Designing a minibinder against a Paenibacillus DUF3006 protein

The target is a DUF3006 domain-containing protein from Paenibacillus.

Target sequence: MKGIVDRIEGKYYVIEIAGVMTDVPRSQVAAGVKAGHAVEQQKGIWVTDAAATKERESRIKRLMKDVWAD

Starting binder sequence: SKMPAFLYENKAFREPAEEQEKKYKELYKKIKESDSVEEKKALLRKFLKEALSFVMTLYASGELTSIQLEKVLEFLNKEKEEFEEVIKESQ

Here is the predicted structure of the unmutated complex.
Amino acid sequence: MKGIVDRIEGKYYVIEIAGVMTDVPRSQVAAGVKAGHAVEQQKGIWVTDAAATKERESRIKRLMKDVWAD
Amino acid sequence: SKMPAFLYENKAFREPAEEQEKKYKELYKKIKESDSVEEKKALLRKFLKEALSFVMTLYASGELTSIQLEKVLEFLNKEKEEFEEVIKESQ
Repeated sequence: MKGIVDRIEGKYYVIEIAGVMTDVPRSQVAAGVKAGHAVEQQKGIWVTDAAATKERESRIKRLMKDVWAD
Repeated sequence: SKMPAFLYENKAFREPAEEQEKKYKELYKKIKESDSVEEKKALLRKFLKEALSFVMTLYASGELTSIQLEKVLEFLNKEKEEFEEVIKESQ
């Protein structure tokens, strides 16, 4: 199961999973997971996918550059 | 083309989002009225610069999430492509 962390609210992470915002208890999220991370569920625990997170960050940078491209 | 709906749902964004929508409508009108390809391109570039600056300000202040930022950037790129096509057809 894959998702993207939208934000962190109190005792919950709000994770977008297949286009749906889902409240996930902090107990089901690994340490170090932050808003904007791409995450994958591993044995019931959401863990940062470092490669997917970097790809996503690169895509956002590319989108910003493309707004300016002639 | 309409700006993403989430911009209108937050009271902090509503007035700035409405102002950006006015600028978008004015841009569309000015591009259709202009006889100069160079003027049309300059108008588009100015609009995109202002829109991007607004969006980055909201993101930097924490008022947009990175998911919302991504969606707005996709919207801006789509609008840019549509306007570039309008400009090209006017030649």

The structures and effects described here are a model's predictions, and none has been checked by experiment.

The first mutant, with binder substitutions L48F, E70M, E74G and E84R, scores level with the starting design. In the binder's fourth helix, E70 and E74 give up salt bridges to the target's arginines (R56 and R59 for E70, R59 for E74). M70 instead lies along the target's R56, R59, I60 and L63, and R84 hydrogen-bonds to the backbone of target A69 and D70. F48 only grazes target V67. Gains may offset losses, and the starting design remains the incumbent.

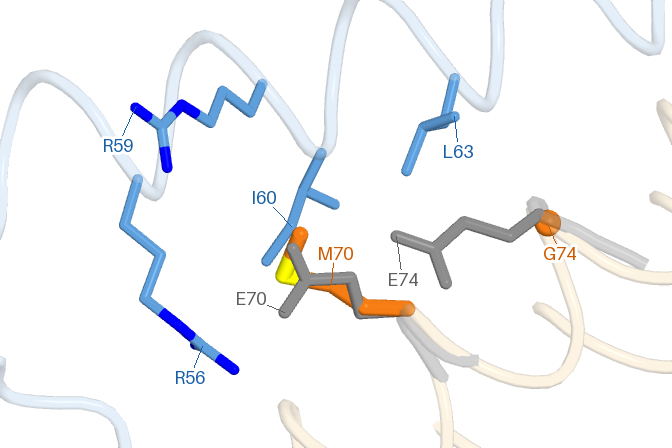
E70M and E74G beside target R56, R59, I60 and L63, with old side chains gray, new ones orange and target residues blue. Dashes in these pictures mark polar contacts in a single prediction; the text follows the consensus of the predictions, so the two can differ.

M56A, E70D and N77H together score far below the incumbent, and the model cannot place this binder reliably. Originally, M56 in the third helix rests on target M64, and N77 in the fourth hydrogen-bonds to the backbone of target L63 and V67. Alanine and aspartate both shorten side chains that touched the target, which may leave gaps.

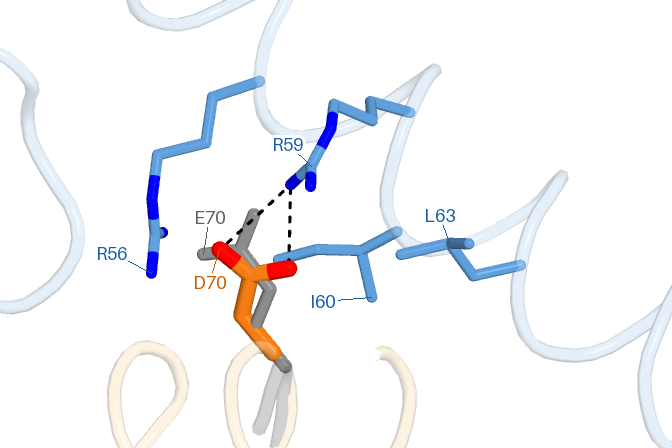
E70D with target R56, R59, I60 and L63.

Combining R45M, I67F and E70F is expected to reduce affinity sharply, leaving the binding position uncertain. The binder's I67 normally nestles among I4, D6, E16 and M21 on the target's strands, where a phenyl ring may not fit. The other substitutions remove the charges that paired R45 with target D70 and E70 with the target's arginines.

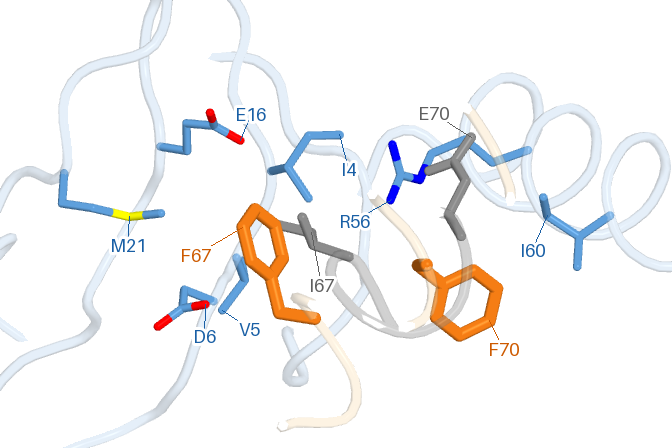
I67F and E70F near target I4, D6, E16, M21, R56 and I60.

With F13L, L43V, K49R and M56I, the binder is expected to gain affinity. R49 keeps lysine's contact with target W68 and adds a hydrogen bond to its backbone, while I56 still meets target M64. The binder's L52 and L76 also settle against target M64 and V67, respectively. L13 and V43 lie off the interface. A snugger fit on the target helix is a plausible cause, though no substitution is tested alone. All four carry forward in the new incumbent.

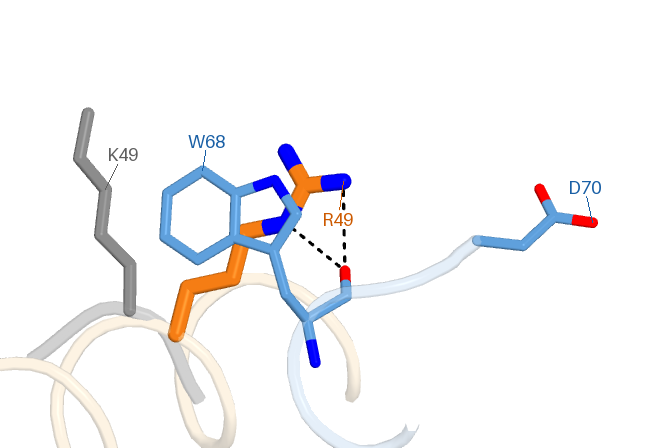
K49R with target W68 and D70.

Next come R49K, T65S and I67T, which score far below the incumbent. K49 loses the hydrogen bond to target W68, while S65, in the loop before the fourth helix, keeps threonine's bond to target D6. T67 adds hydrogen bonds to D6 but no longer reaches target E16 or M21, and binder L52 and I56 leave target M64. The new polar contacts seem a poor exchange for the lost packing.

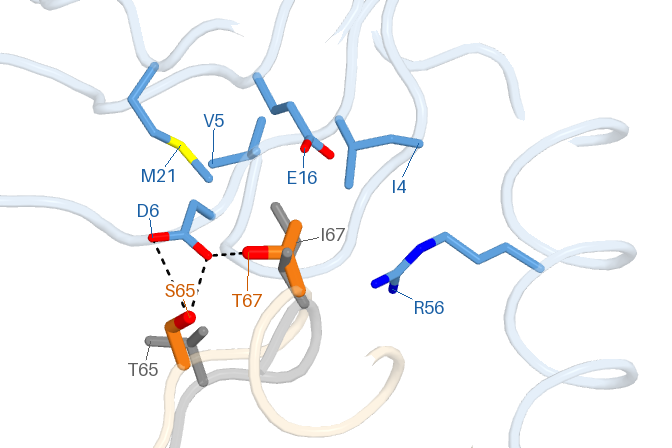
I67T and T65S beside target I4, D6, E16 and M21.

The mutant carrying R45Q, S53K, T65D and N77D is expected to be a much weaker binder, and has no dependable docked structure. R45 and S53 only brushed the target, but T65 hydrogen-bonded to target D6 and N77 lay against target D66. Both new aspartates would therefore face a like charge, and repulsion is a reasonable guess.

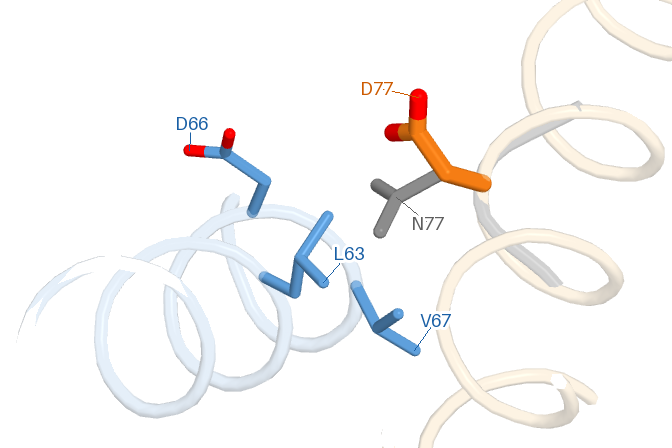
N77D laid onto the incumbent's pose, with target L63, D66 and V67.

R49S, L52N, T65L and L73E score far lower as a group, with no trustworthy placement on the target. The binder's L52 covered target M64, V67 and W68, and its L73 covered target L63 and M64. Polar replacements probably suit this oily surface poorly. Serine is also much shorter than the arginine that reached target W68, and leucine cannot make T65's side-chain hydrogen bond.

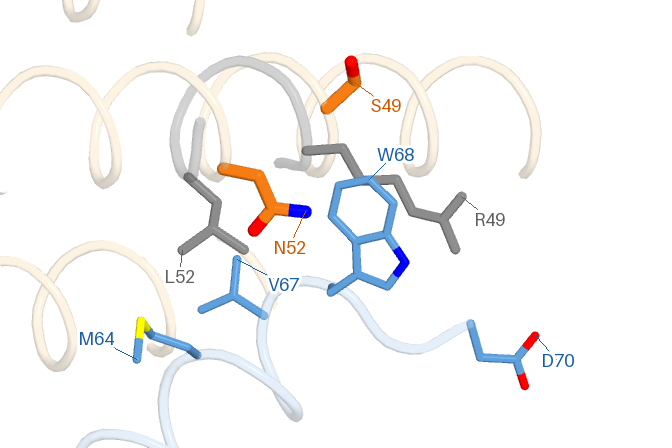
L52N and R49S laid onto the incumbent's pose, with target M64, V67, W68 and D70.

A large drop in affinity is expected from R45E, I56T, K71F and N77A. E45 has no lasting contact with the target, and F71 forfeits lysine's salt bridge to target E16. T56 hardly reaches target M64, and A77 trades asparagine's backbone hydrogen bonds for a faint touch on target V67. Binder L52 also slips off M64, so the damage looks widely spread.

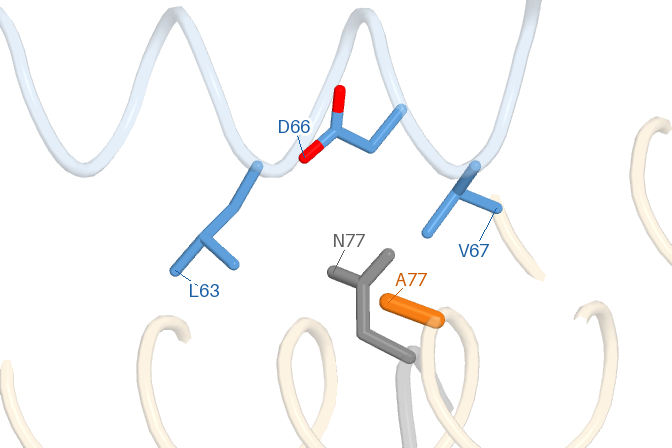
N77A with target L63, D66 and V67.

I67T, E74H and N77D put the binder far below the incumbent, and its orientation is unresolved. Threonine again offers less nonpolar surface to the target's strands, and aspartate again sits where it could repel target D66. H74 gives up the charge that paired with target R59, although E74G was tolerated in the first mutant.

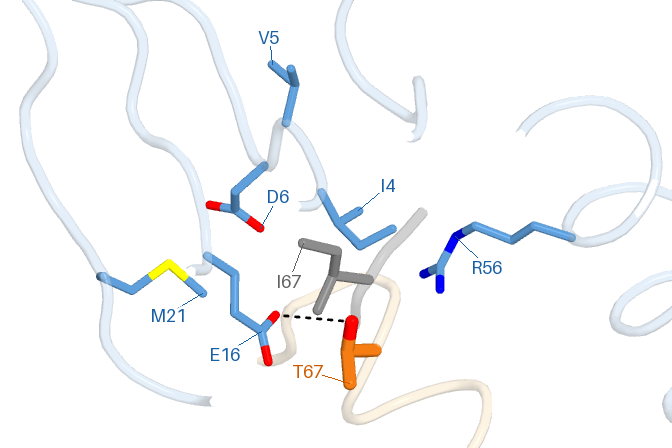
I67T near target I4, D6, E16 and M21.

Substituting R49A, L69F, K71H and K80G is expected to weaken binding greatly, and the model finds no convincing complex. Three long, positive side chains disappear: R49 reached target W68, K71 paired with target E16, and K80 hydrogen-bonded to the backbone of target D66 and A69. Glycine may also loosen the fourth helix, while F69 adds bulk where leucine met target I60.

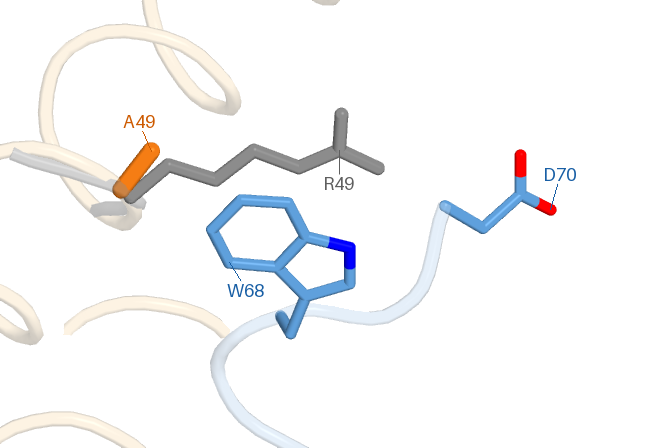
R49A laid onto the incumbent's pose, with target W68 and D70.

The combination of E70L, K71H and K80H also scores far below the incumbent, without a reliable docking arrangement. All three remove charges from the fourth helix. Since the mutant with nonpolar M70 held its ground, suspicion leans toward the lysines, whose reach and charge histidine matches poorly.

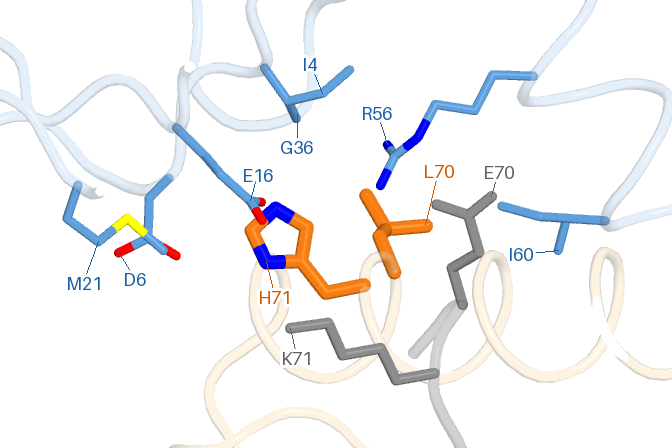
E70L and K71H near target E16, R56 and I60.

K11P, V43L, L58F and E84K are together expected to reduce affinity. K84 gains a hydrogen bond to the backbone of target D70, and the other three sit outside the interface. Yet binder R49 loses its hydrogen bond to target W68, and L52 and L76 lose their hold on target M64 and V67, respectively. The effect may travel through the binder's fold, since proline tends to disrupt helices and position 11 lies in one.

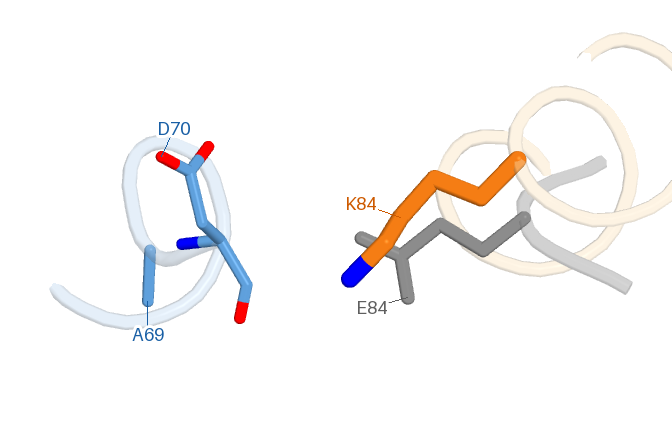
E84K with target A69 and D70.

L48N, L52N, N77L and K80V yield what is expected to be a far weaker binder. N48 only skims target V67, and N52 keeps target W68 but loses M64 and V67. L77 lies against target D66 and V67 without hydrogen bonding, and V80 falls out of contact. Binder R49 and I56 disengage too, suggesting that the leucines help seat the whole third helix.

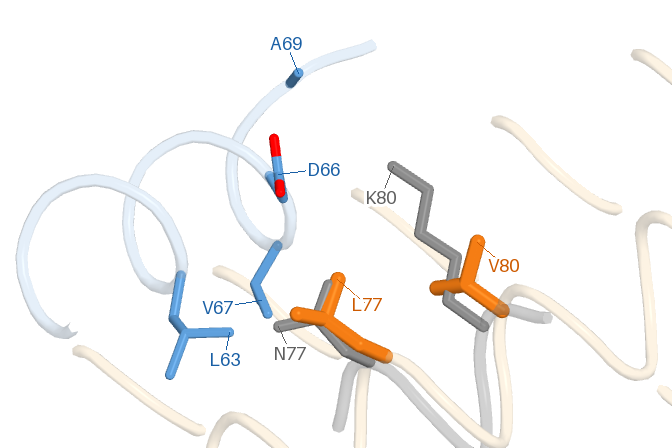
N77L and K80V with target L63, D66, V67 and A69.

T65R, S66Q and N77L leave expected affinity about unchanged. R65 forms a salt bridge with target D6, though it comes close to the like-charged target R7. Q66 keeps a hydrogen bond to target R56 and adds contact with target G36 and I60. L77 touches target D66 without asparagine's backbone bonds, so those appear dispensable, at least in this combination. The incumbent stays.

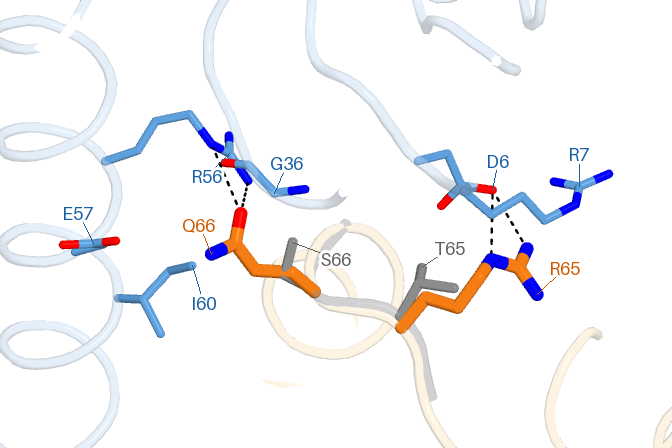
S66Q and T65R with target D6, R7, G36, R56 and I60.

The mutant with I56V, I67F, L69K and N77Y scores far lower, and where it would sit is unclear. Valine shortens the side chain facing target M64, and lysine puts a charge beside the nonpolar target I60. The rings at binder positions 67 and 77 may crowd the target's strands and helix, respectively.

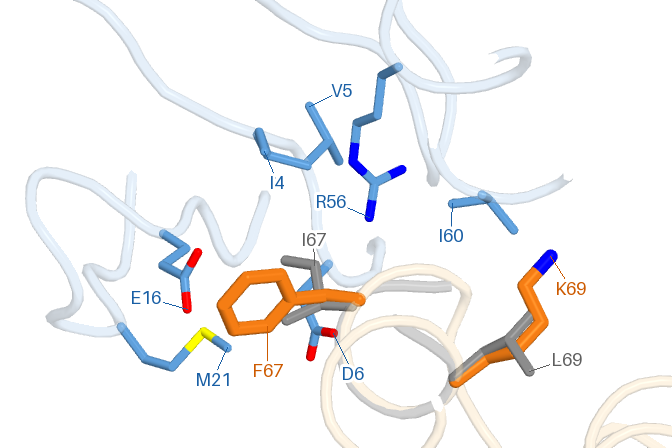
I67F and L69K laid onto the incumbent's pose, near target I4, D6, E16, M21 and I60.

Affinity is expected to fall steeply with I67R, L73V and K80F, for which no credible bound structure emerges. Arginine might seem a match for target D6 and E16, but it replaces a compact side chain that also fitted against target I4 and M21. V73 has less reach toward target L63 and M64, and F80 cannot donate lysine's hydrogen bonds.

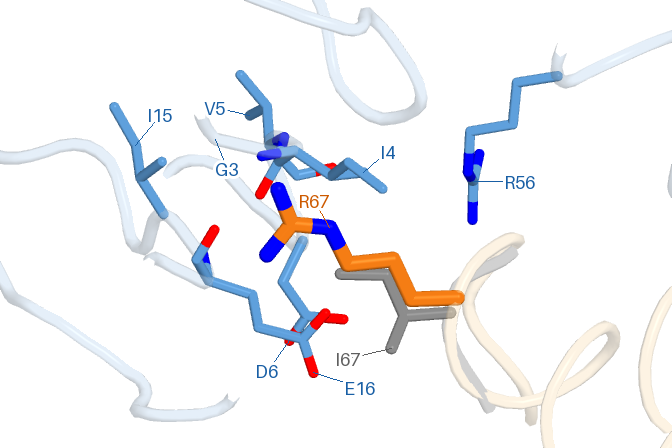
I67R laid onto the incumbent's pose, near target I4, V5, D6, E16 and R56.

L48Y, L69F and L73S score far below the incumbent. F69 spreads from target I60 onto L63 and M64, and binder Y59 joins in against I60 and M64. However, Y48 and S73 both lose touch with the target, and binder L52 leaves target M64 and W68. Added aromatic contact apparently fails to make up for the lost leucine packing.

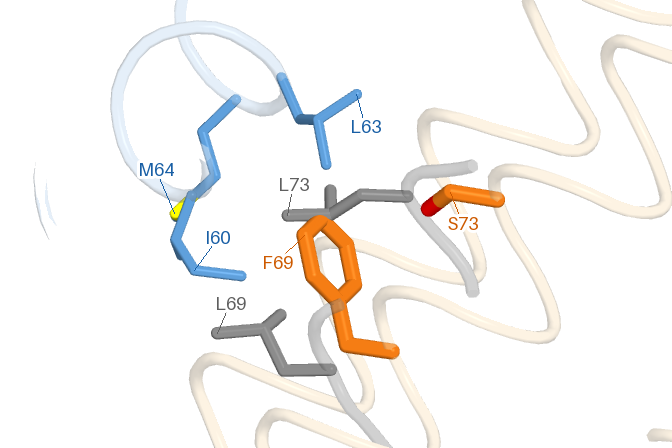
L69F and L73S with target I60, L63 and M64.

Y24K, K32L and E84K are expected to enhance affinity. Positions 24 and 32, in the second helix, and 84, in the fourth, make no persistent target contact before or after, so the contacts do not explain the gain. An effect on the binder's fold or overall charge is possible. This mutant becomes the incumbent.

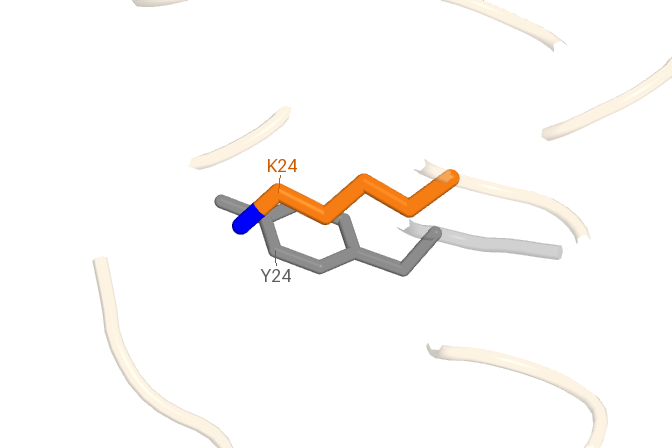
Y24K, with no target residue close enough to be drawn.

That design is the best overall. It carries F13L, Y24K, K32L, L43V, K49R, M56I and E84K, scores far above the starting design, and has a confidently predicted interface.

Final binder sequence: SKMPAFLYENKALREPAEEQEKKKKELYKKILESDSVEEKKAVLRKFLREALSFVITLYASGELTSIQLEKVLEFLNKEKEEFKEVIKESQ

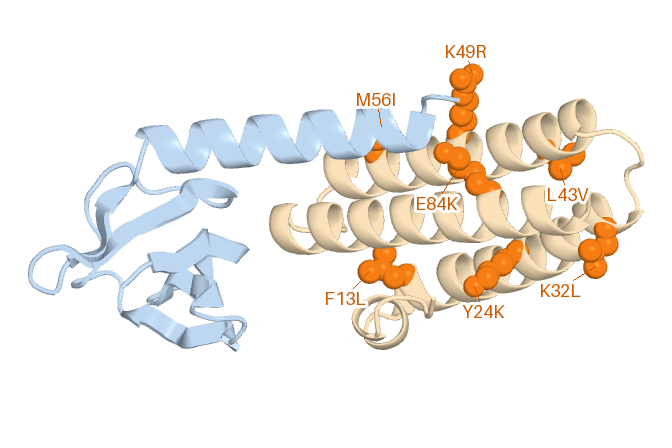
The whole final complex, with the target pale blue, the binder pale orange and side chains that differ from the start as orange spheres.

Because substitutions always came in groups, lessons about single positions are inferences. The predictions favor a continuous nonpolar face against the target's L63, M64, V67 and W68, built from binder L52, I56, L69, L73 and L76. They also favor isoleucine at binder position 67 against the target's strands, as every mutant with threonine, phenylalanine or arginine there scores far lower.

Around that core, the predictions favor long, positive side chains on the binder: R45 and R49 toward target D70, with R49 also bonding to target W68, K71 toward target E16, and K80 toward the backbone of target D66 and A69. Binder T65, S66, E70, E74 and N77 add polar contacts, but each can be replaced in some combination without a predicted loss. The changes to avoid are smaller or polar residues in the nonpolar face, loss of the lysines at 71 and 80, and aspartates facing the target's D6 or D66.